Scientist: The target is the DUF5615 family PIN-like protein from Runella: MIVCDENLSQRWINLLTGNGYEFFSIREHLAGISDTEVTQIAIDKNALILTEDKDFGDIVFAQNIKKVSVVLLRYNQPDYETVSQFLLATLQEHFKSEEHCFYTIIENDRTSWNQN

The starting nanobody, numbered sequentially along its chain, is: QVQLQESGGGLVQPGGSLRLSCIASGRTSGINRLGWFRQVPGKERTFVSGIFTRSEATYYVNSVKGRFTISRDRAKNTVYLQMNSLKPEDTAVYYCAANDRRLNENYWGQGTQVTVSS

Predicted starting complex, target first:
């Protein structure tokens, strides 16, 4: 299960649909709720949060390091295919490993091996 | 704690092929990603390809996608980079890399030179 943050671009929701991932869109169902409420929804659903908002992703993970996983996307438009490839590989690893409570930043930067 | 040893570099003509190998040893049980980076003198080390250790999902920088293939032999603790259709711009020192996510540690090999020239 993936919780898609309110500001997540539709292209990523379309990618999830095209690859058979189950997701819950905050924008579609619960637009305007607080960050705390989004975080609790993700915890209740045993879901990871997919976001493009660095401040939201950093704060959510830091406050809930034992309870929530976060994937943050940071990219430029020309690199969509590369970011898509990295996102799909990351999701496959997440659901295969059954590891929880991690923070992953996916960037178009060739130096993106480093994690926070 | 983790040692990485590359091999398989060398001189090859444009359009040729090389296969790089990297043997991992030491405390490898926590390694969640293996991969390859490359460095041209005077520039920063840049990502080439990676593989996740559990799912074995692979990913590549666009400039090598379709030409390079990363793979792994779990029994030998070895990761490979098959490099086909090599171009002069692929000339670099290639480094094997490992990441232990729980320790937030990156490990690097010493590098192997790949030279693509007439």
């Amino acid at each position: 299960m993936i919780v898609c943050d309110e500001n997540l671009s539709q292209r990523w929701i379309n990618l999830l649909t095209g690859n058979g991932y189950e997701f819950f869109s905050i924008r579609e169902h619960l637009a305007g709720i607080s960050d705390t409420e989004v975080t609790q929804i993700a915890i209740d659903k045993n879901a990871l949060i997919l976001t493009e908002d660095k401040d939201f992703g950093d704060i959510v993970f830091a406050q809930n390091i034992k309870k929530v996983s976060v994937v943050l996307l940071r990219y430029n438009q020309p690199d969509y295919e590369t970011v898509s490839q990295f996102l799909l590989a990351t999701l496959q690893e997440h659901f295969k490993s059954e590891e929880h409570c991690f923070y992953t930043i996916i960037e178009n930067d060739r130096t993106s091996w480093n994690q926070n | 704690q983790v040692q990485l040893q590359e091999s398989g570099g060398g001189l090859v003509q444009p359009g040729g092929s090389l296969r790089l190998s990297c043997i991992a040893s030491g405390r490898t049980s926590g390694i969640n990603r293996l991969g390859w980076f490359r460095q041209v003198p005077g520039k920063e080390r840049t990502f080439v390809s990676g593989i996740f250790t559990r799912s074995e999902a692979t990913y590549y920088v666009n400039s090598v996608k379709g030409r390079f293939t990363i793979s792994r032999d779990r029994a030998k603790n070895t990761v490979y980079l098959q490099m086909n259709s090599l171009k002069p711009e692929d000339t670099a020192v290639y480094y094997c890399a490992a990441n232990d996510r729980r320790l937030n540690e990156n490990y690097w090999g010493q590098g192997t030179q790949v030279t693509v020239s007439s």

Every structure and outcome here is predicted rather than measured.

What does R101Y+R102Y+N106Q do in the first round?

Colleague: In the binder's CDR3, R101 grazes target Y103, R102 forms a salt bridge with target E99, and N106 rests against target W113. The combination is computed to be unfavorable. No reliable pose emerges, and although losing the charge pair may hurt, the substitutions cannot be judged separately.

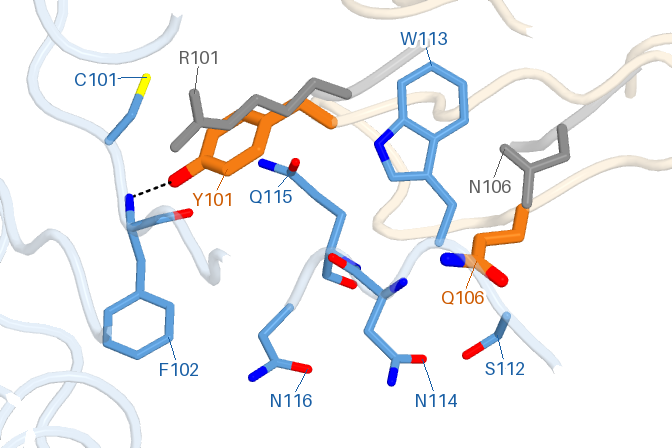
R101Y and N106Q near target F102, W113 and N114, with old side chains gray, new ones orange and target residues blue. The close-ups each come from a single predicted structure, whose polar contacts are dashed; the text follows the consensus of the predictions, so the two can differ.

Scientist: How about F52L+A57V+A97S?

Colleague: In CDR2, F52 lies against target helix residues A89, T90 and E93, and A57 against A89 and Q92. CDR3's A97 touches target W113. This variant is expected to be a much weaker binder. Its placement is uncertain, but it may have lost a useful flat ring or crowded the helix with valine.

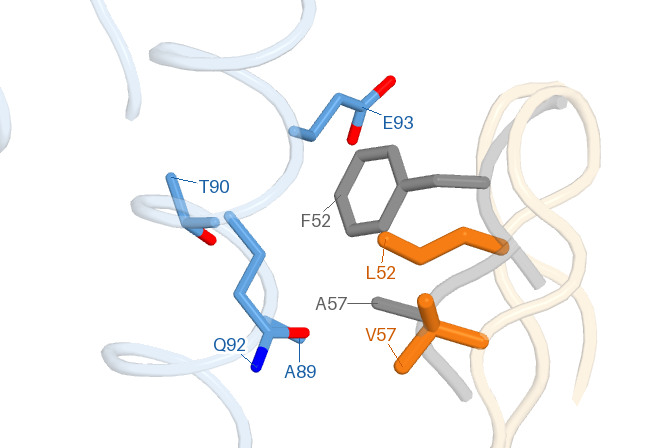
F52L and A57V beside target A89, T90, Q92 and E93.

Scientist: And S55E, in CDR2?

Colleague: The serine contacts target Q92 and K96 and hydrogen-bonds to E93, including through its backbone. Replacing it is computed to be strongly unfavorable, and no dependable pose results. Glutamate probably brings too much length, along with a negative charge next to the target's own glutamate.

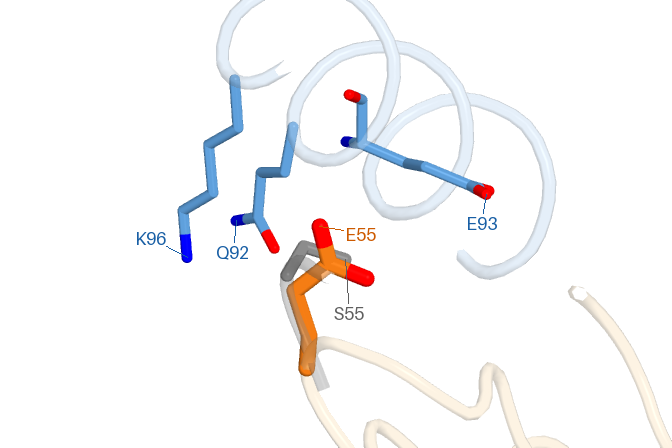
S55E with target Q92, E93 and K96.

Scientist: What happens with F52H alone?

Colleague: That changes the ring covering target A89, T90 and E93. A much weaker binder is expected, with no settled binding mode. Histidine is smaller and more polar, so it may cover this patch less well.

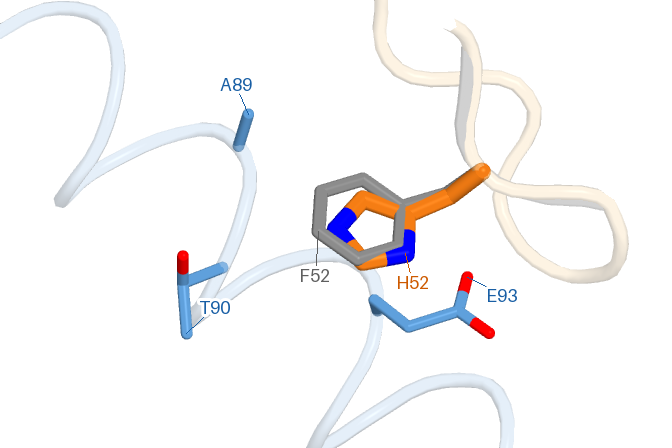
F52H, laid onto the earlier design's pose, beside target A89, T90 and E93.

Scientist: The next round is R54L+S55R+N104D. What do those residues touch?

Colleague: CDR2's R54 brushes target E93, K96, S97 and E99, S55 bonds to E93, and CDR3's N104 skims target Q115 and N116. Together the substitutions are computed to be very unfavorable, leaving the pose unresolved. Losing the small serine again is a plausible cause, though it is not isolated here.

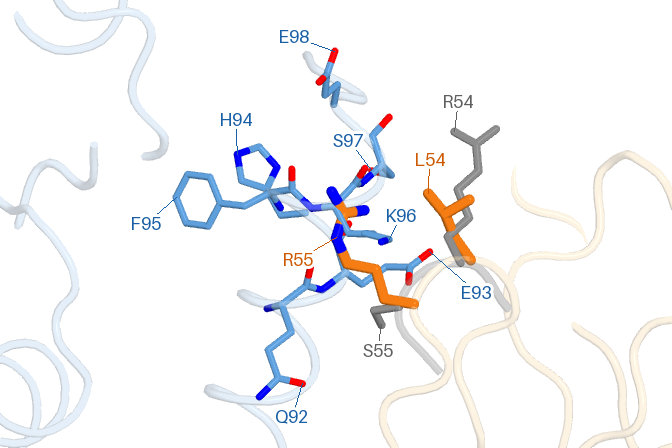
S55R and R54L, laid onto the earlier design's pose, near target Q92, E93, K96 and S97.

Scientist: What about Y59F?

Colleague: This CDR2 tyrosine sits against target Q85, F86 and A89. With phenylalanine, the design is expected to be a weaker binder and cannot be placed reliably. Only the hydroxyl is removed, so it seems to matter, though the starting contacts do not show why.

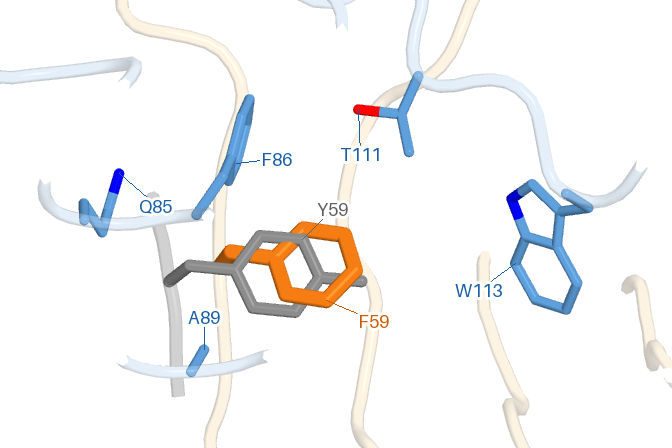
Y59F among target Q85, F86, A89, T111 and W113.

Scientist: And A97L?

Colleague: The alanine's methyl group meets target W113. Leucine is computed to be unfavorable there, and gives no trustworthy pose. A larger side chain may take up room that the tryptophan needs.

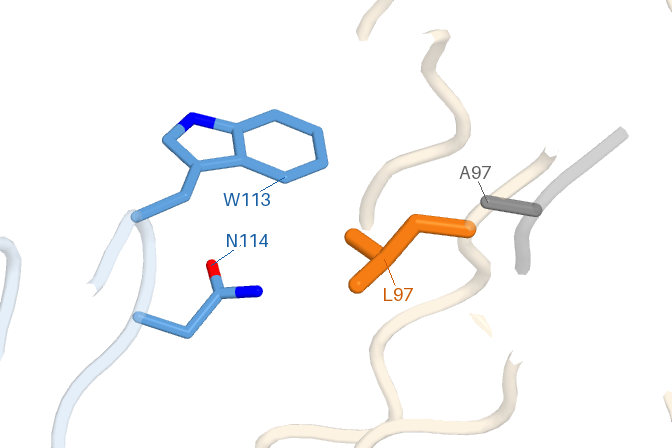
A97L next to target W113 and N114.

Scientist: How does G50L+T53S+T58Y fare?

Colleague: All are in CDR2, where G50 has no consistent target contact, T53 just reaches target E93, and T58 grazes A89. The result is expected to be a far weaker binder, without a clear pose. Such light contacts do not explain it, though added bulk could crowd the interface or reshape the loop.

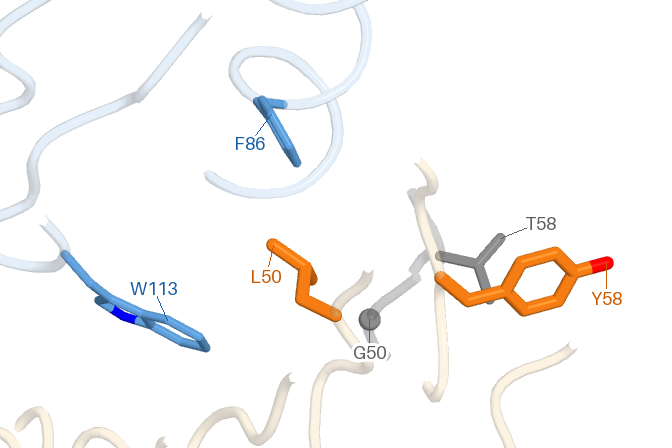
G50L and T58Y with target F86 and W113.

Scientist: What does N104S change?

Colleague: The asparagine only brushes target Q115 and N116. The substitution is computed to be about neutral, so the starting design remains the incumbent. Serine still grazes N116, which suggests this side chain contributes little.

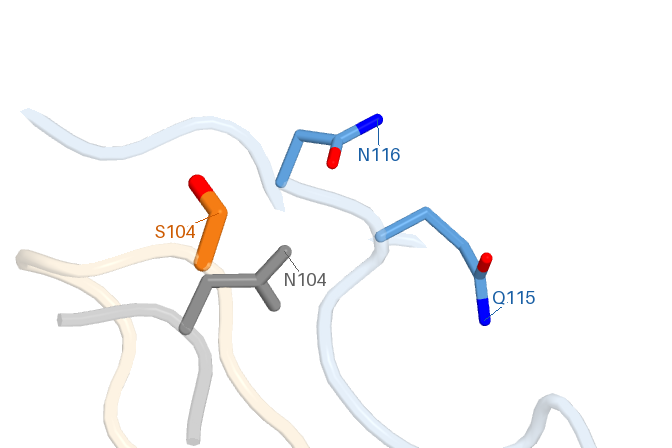
N104S near target Q115 and N116.

Scientist: And R33Y, in CDR1?

Colleague: R33 lies against target W113. The tyrosine variant is expected to be a much weaker binder, and its position on the target is unclear. A rigid ring may fit poorly where a flexible chain can bend around the tryptophan.

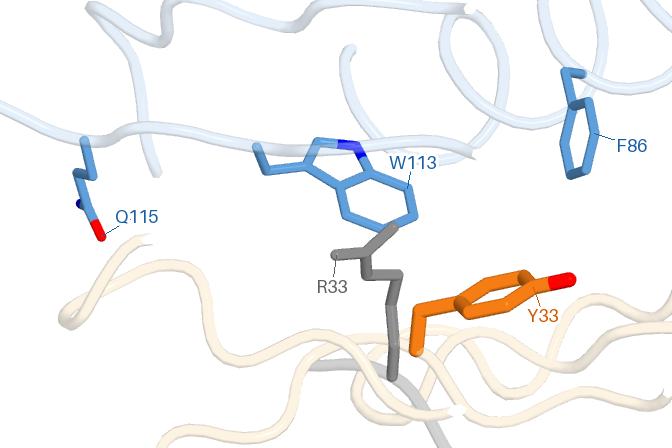
R33Y with target F86, W113 and Q115.

Scientist: What about F52Y?

Colleague: This adds a hydroxyl to the ring over target A89, T90 and E93. It is computed to be favorable and becomes the incumbent. Y52 keeps all those contacts and gains a hydrogen bond to T90. The likely benefit is a polar anchor that leaves the ring's packing intact.

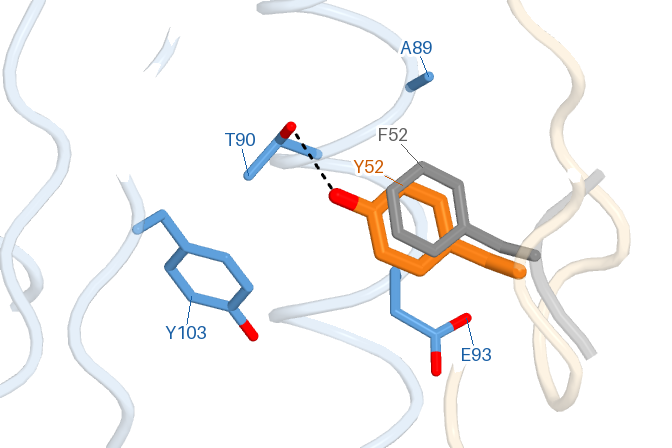
F52Y beside target A89, T90, E93 and Y103.

Scientist: From that incumbent, what does L34V+Y52V+R101K do?

Colleague: CDR1's L34 is in faint contact with target W113, and Y52 covers the helix and bonds to T90. R101 now lies against target C101 and Y103 and hydrogen-bonds to the backbone of F102. The set is computed to be strongly unfavorable, with no convincing pose. Valine lacks both the ring and the hydroxyl, but the other substitutions could share the blame.

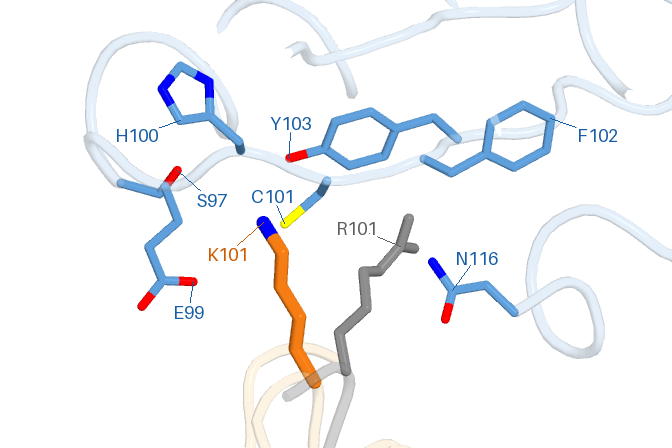
R101K, laid onto the earlier design's pose, near target C101, F102 and Y103.

Scientist: And Y52Q by itself?

Colleague: The tyrosine supplies both packing on the target helix and the bond to T90. With glutamine, a far weaker binder is expected, and no pose is well supported. Glutamine can also form hydrogen bonds, so that ability alone appears insufficient without the ring's shape and reach.

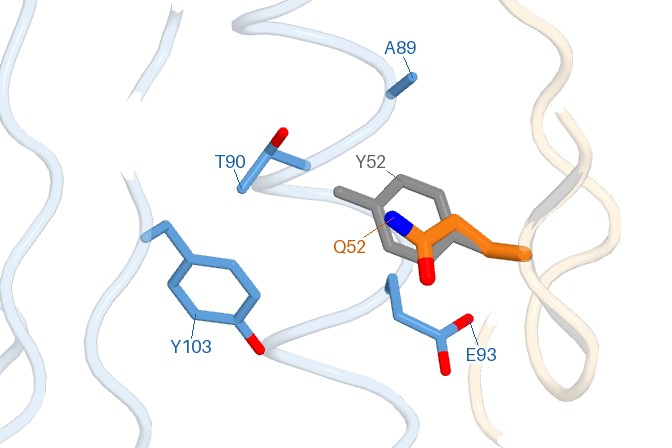
Y52Q, laid onto the earlier design's pose, with target A89, T90, E93 and Y103.

Scientist: How about R33S+Y52W+R102A?

Colleague: In the incumbent, R33 rests on target W113 and bonds to its backbone, Y52 holds the helix around T90, and R102 touches target E99. This combination is computed to be highly unfavorable, and its pose is undetermined. Tryptophan may be too large, or shortening the arginines may sacrifice needed contact.

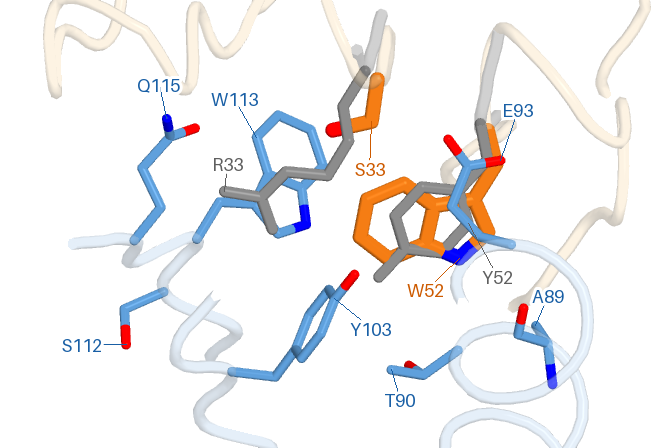
Y52W and R33S with target A89, T90, E93 and W113.

Scientist: What happens with R54I?

Colleague: Here R54 forms salt bridges with target E93 and E99, contacts K96 and S97, and bonds to E93 through its backbone. The variant is expected to be a stronger binder and takes over as the incumbent, carrying Y52 with it. I54 keeps the backbone bond and nestles against E93, K96 and S97. Exposed salt bridges often contribute little because water competes for the charges, so compact packing may be worth more. Removing a positive charge near target K96 could also help.

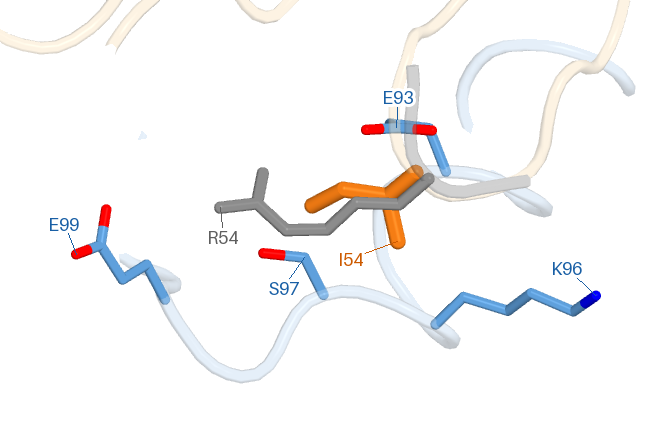
R54I among target E93, K96, S97 and E99.

Scientist: And S55Y next door?

Colleague: S55 still touches target Q92 and makes its hydrogen bonds to E93. Tyrosine is computed to be very unfavorable, with no credible placement. Acidic, basic and aromatic replacements have now all fared poorly, arginine alongside other substitutions. Each is larger than serine, which suggests a tight space.

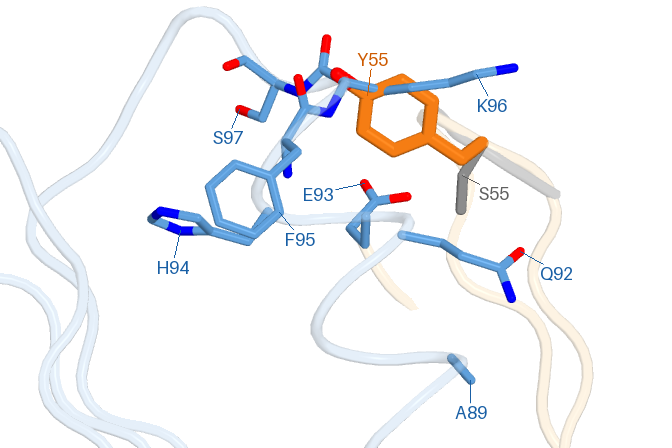
S55Y, laid onto the earlier design's pose, near target Q92, E93 and K96.

Scientist: What does R33Q+N99Y+E105Y do?

Colleague: R33 leans on target W113, while CDR3's N99 and E105 make no persistent target contact in the incumbent. The combination is computed to be favorable and is carried forward. Q33 both touches and hydrogen-bonds to W113, Y99 packs against that same tryptophan, and Y105 reaches target N116.

Other binder residues gain hydrogen bonds too: Y59 to target W113, the N104 backbone to target N114, and N106 to the backbone of N114. The target's C-terminal stretch seems more fully enclosed, though no single substitution can take the credit.

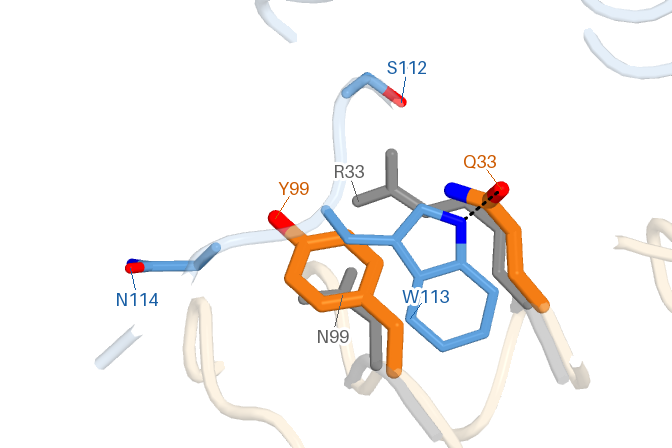
R33Q and N99Y around target S112, W113 and N114.

Scientist: Which design is best overall?

Colleague: The one carrying R33Q+F52Y+R54I+N99Y+E105Y. It is expected to be a much stronger binder than the starting nanobody, although its predicted interface is only moderately confident. Its sequence is: QVQLQESGGGLVQPGGSLRLSCIASGRTSGINQLGWFRQVPGKERTFVSGIYTISEATYYVNSVKGRFTISRDRAKNTVYLQMNSLKPEDTAVYYCAAYDRRLNYNYWGQGTQVTVSS

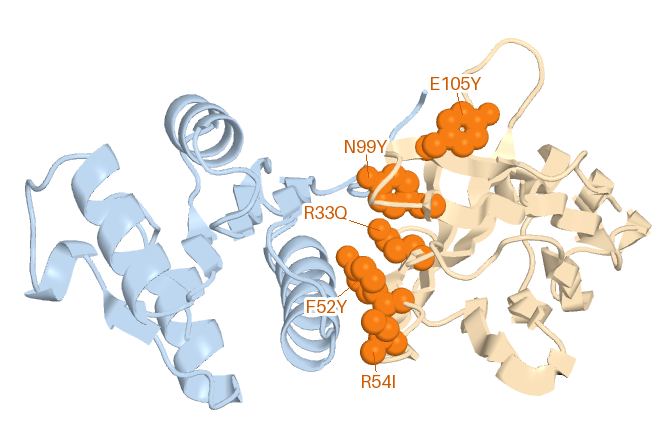
The final complex, with the target pale blue, the binder pale orange and the side chains that differ from the start as orange spheres.

Scientist: So what does this target want from a binder?

Colleague: The predictions favor a grip on two regions. One is the target helix from Q85 to K96, held largely by CDR2. There they favor tyrosine at binder position 52, with its ring over target A89, T90 and E93 and a hydrogen bond to T90. They also favor compact, hydrophobic isoleucine at 54, a small serine at 55 bonding to target E93, and tyrosine with its hydroxyl at 59.

The other region centers on target W113. The best design surrounds it with binder F37, Y99, a small A97 and hydrogen bonds from Q33 and Y59, while binder residues 104 to 106 hold target N114 and N116. Support for Q33, Y99 and Y105 applies only to the group.

The predictions argue against bulk at binder positions 55 and 97, tyrosine at 33, removing the hydroxyl at 59, and histidine or glutamine at 52. Overall, they favor close packing backed by well-placed hydrogen bonds, even at the cost of the salt bridges at position 54.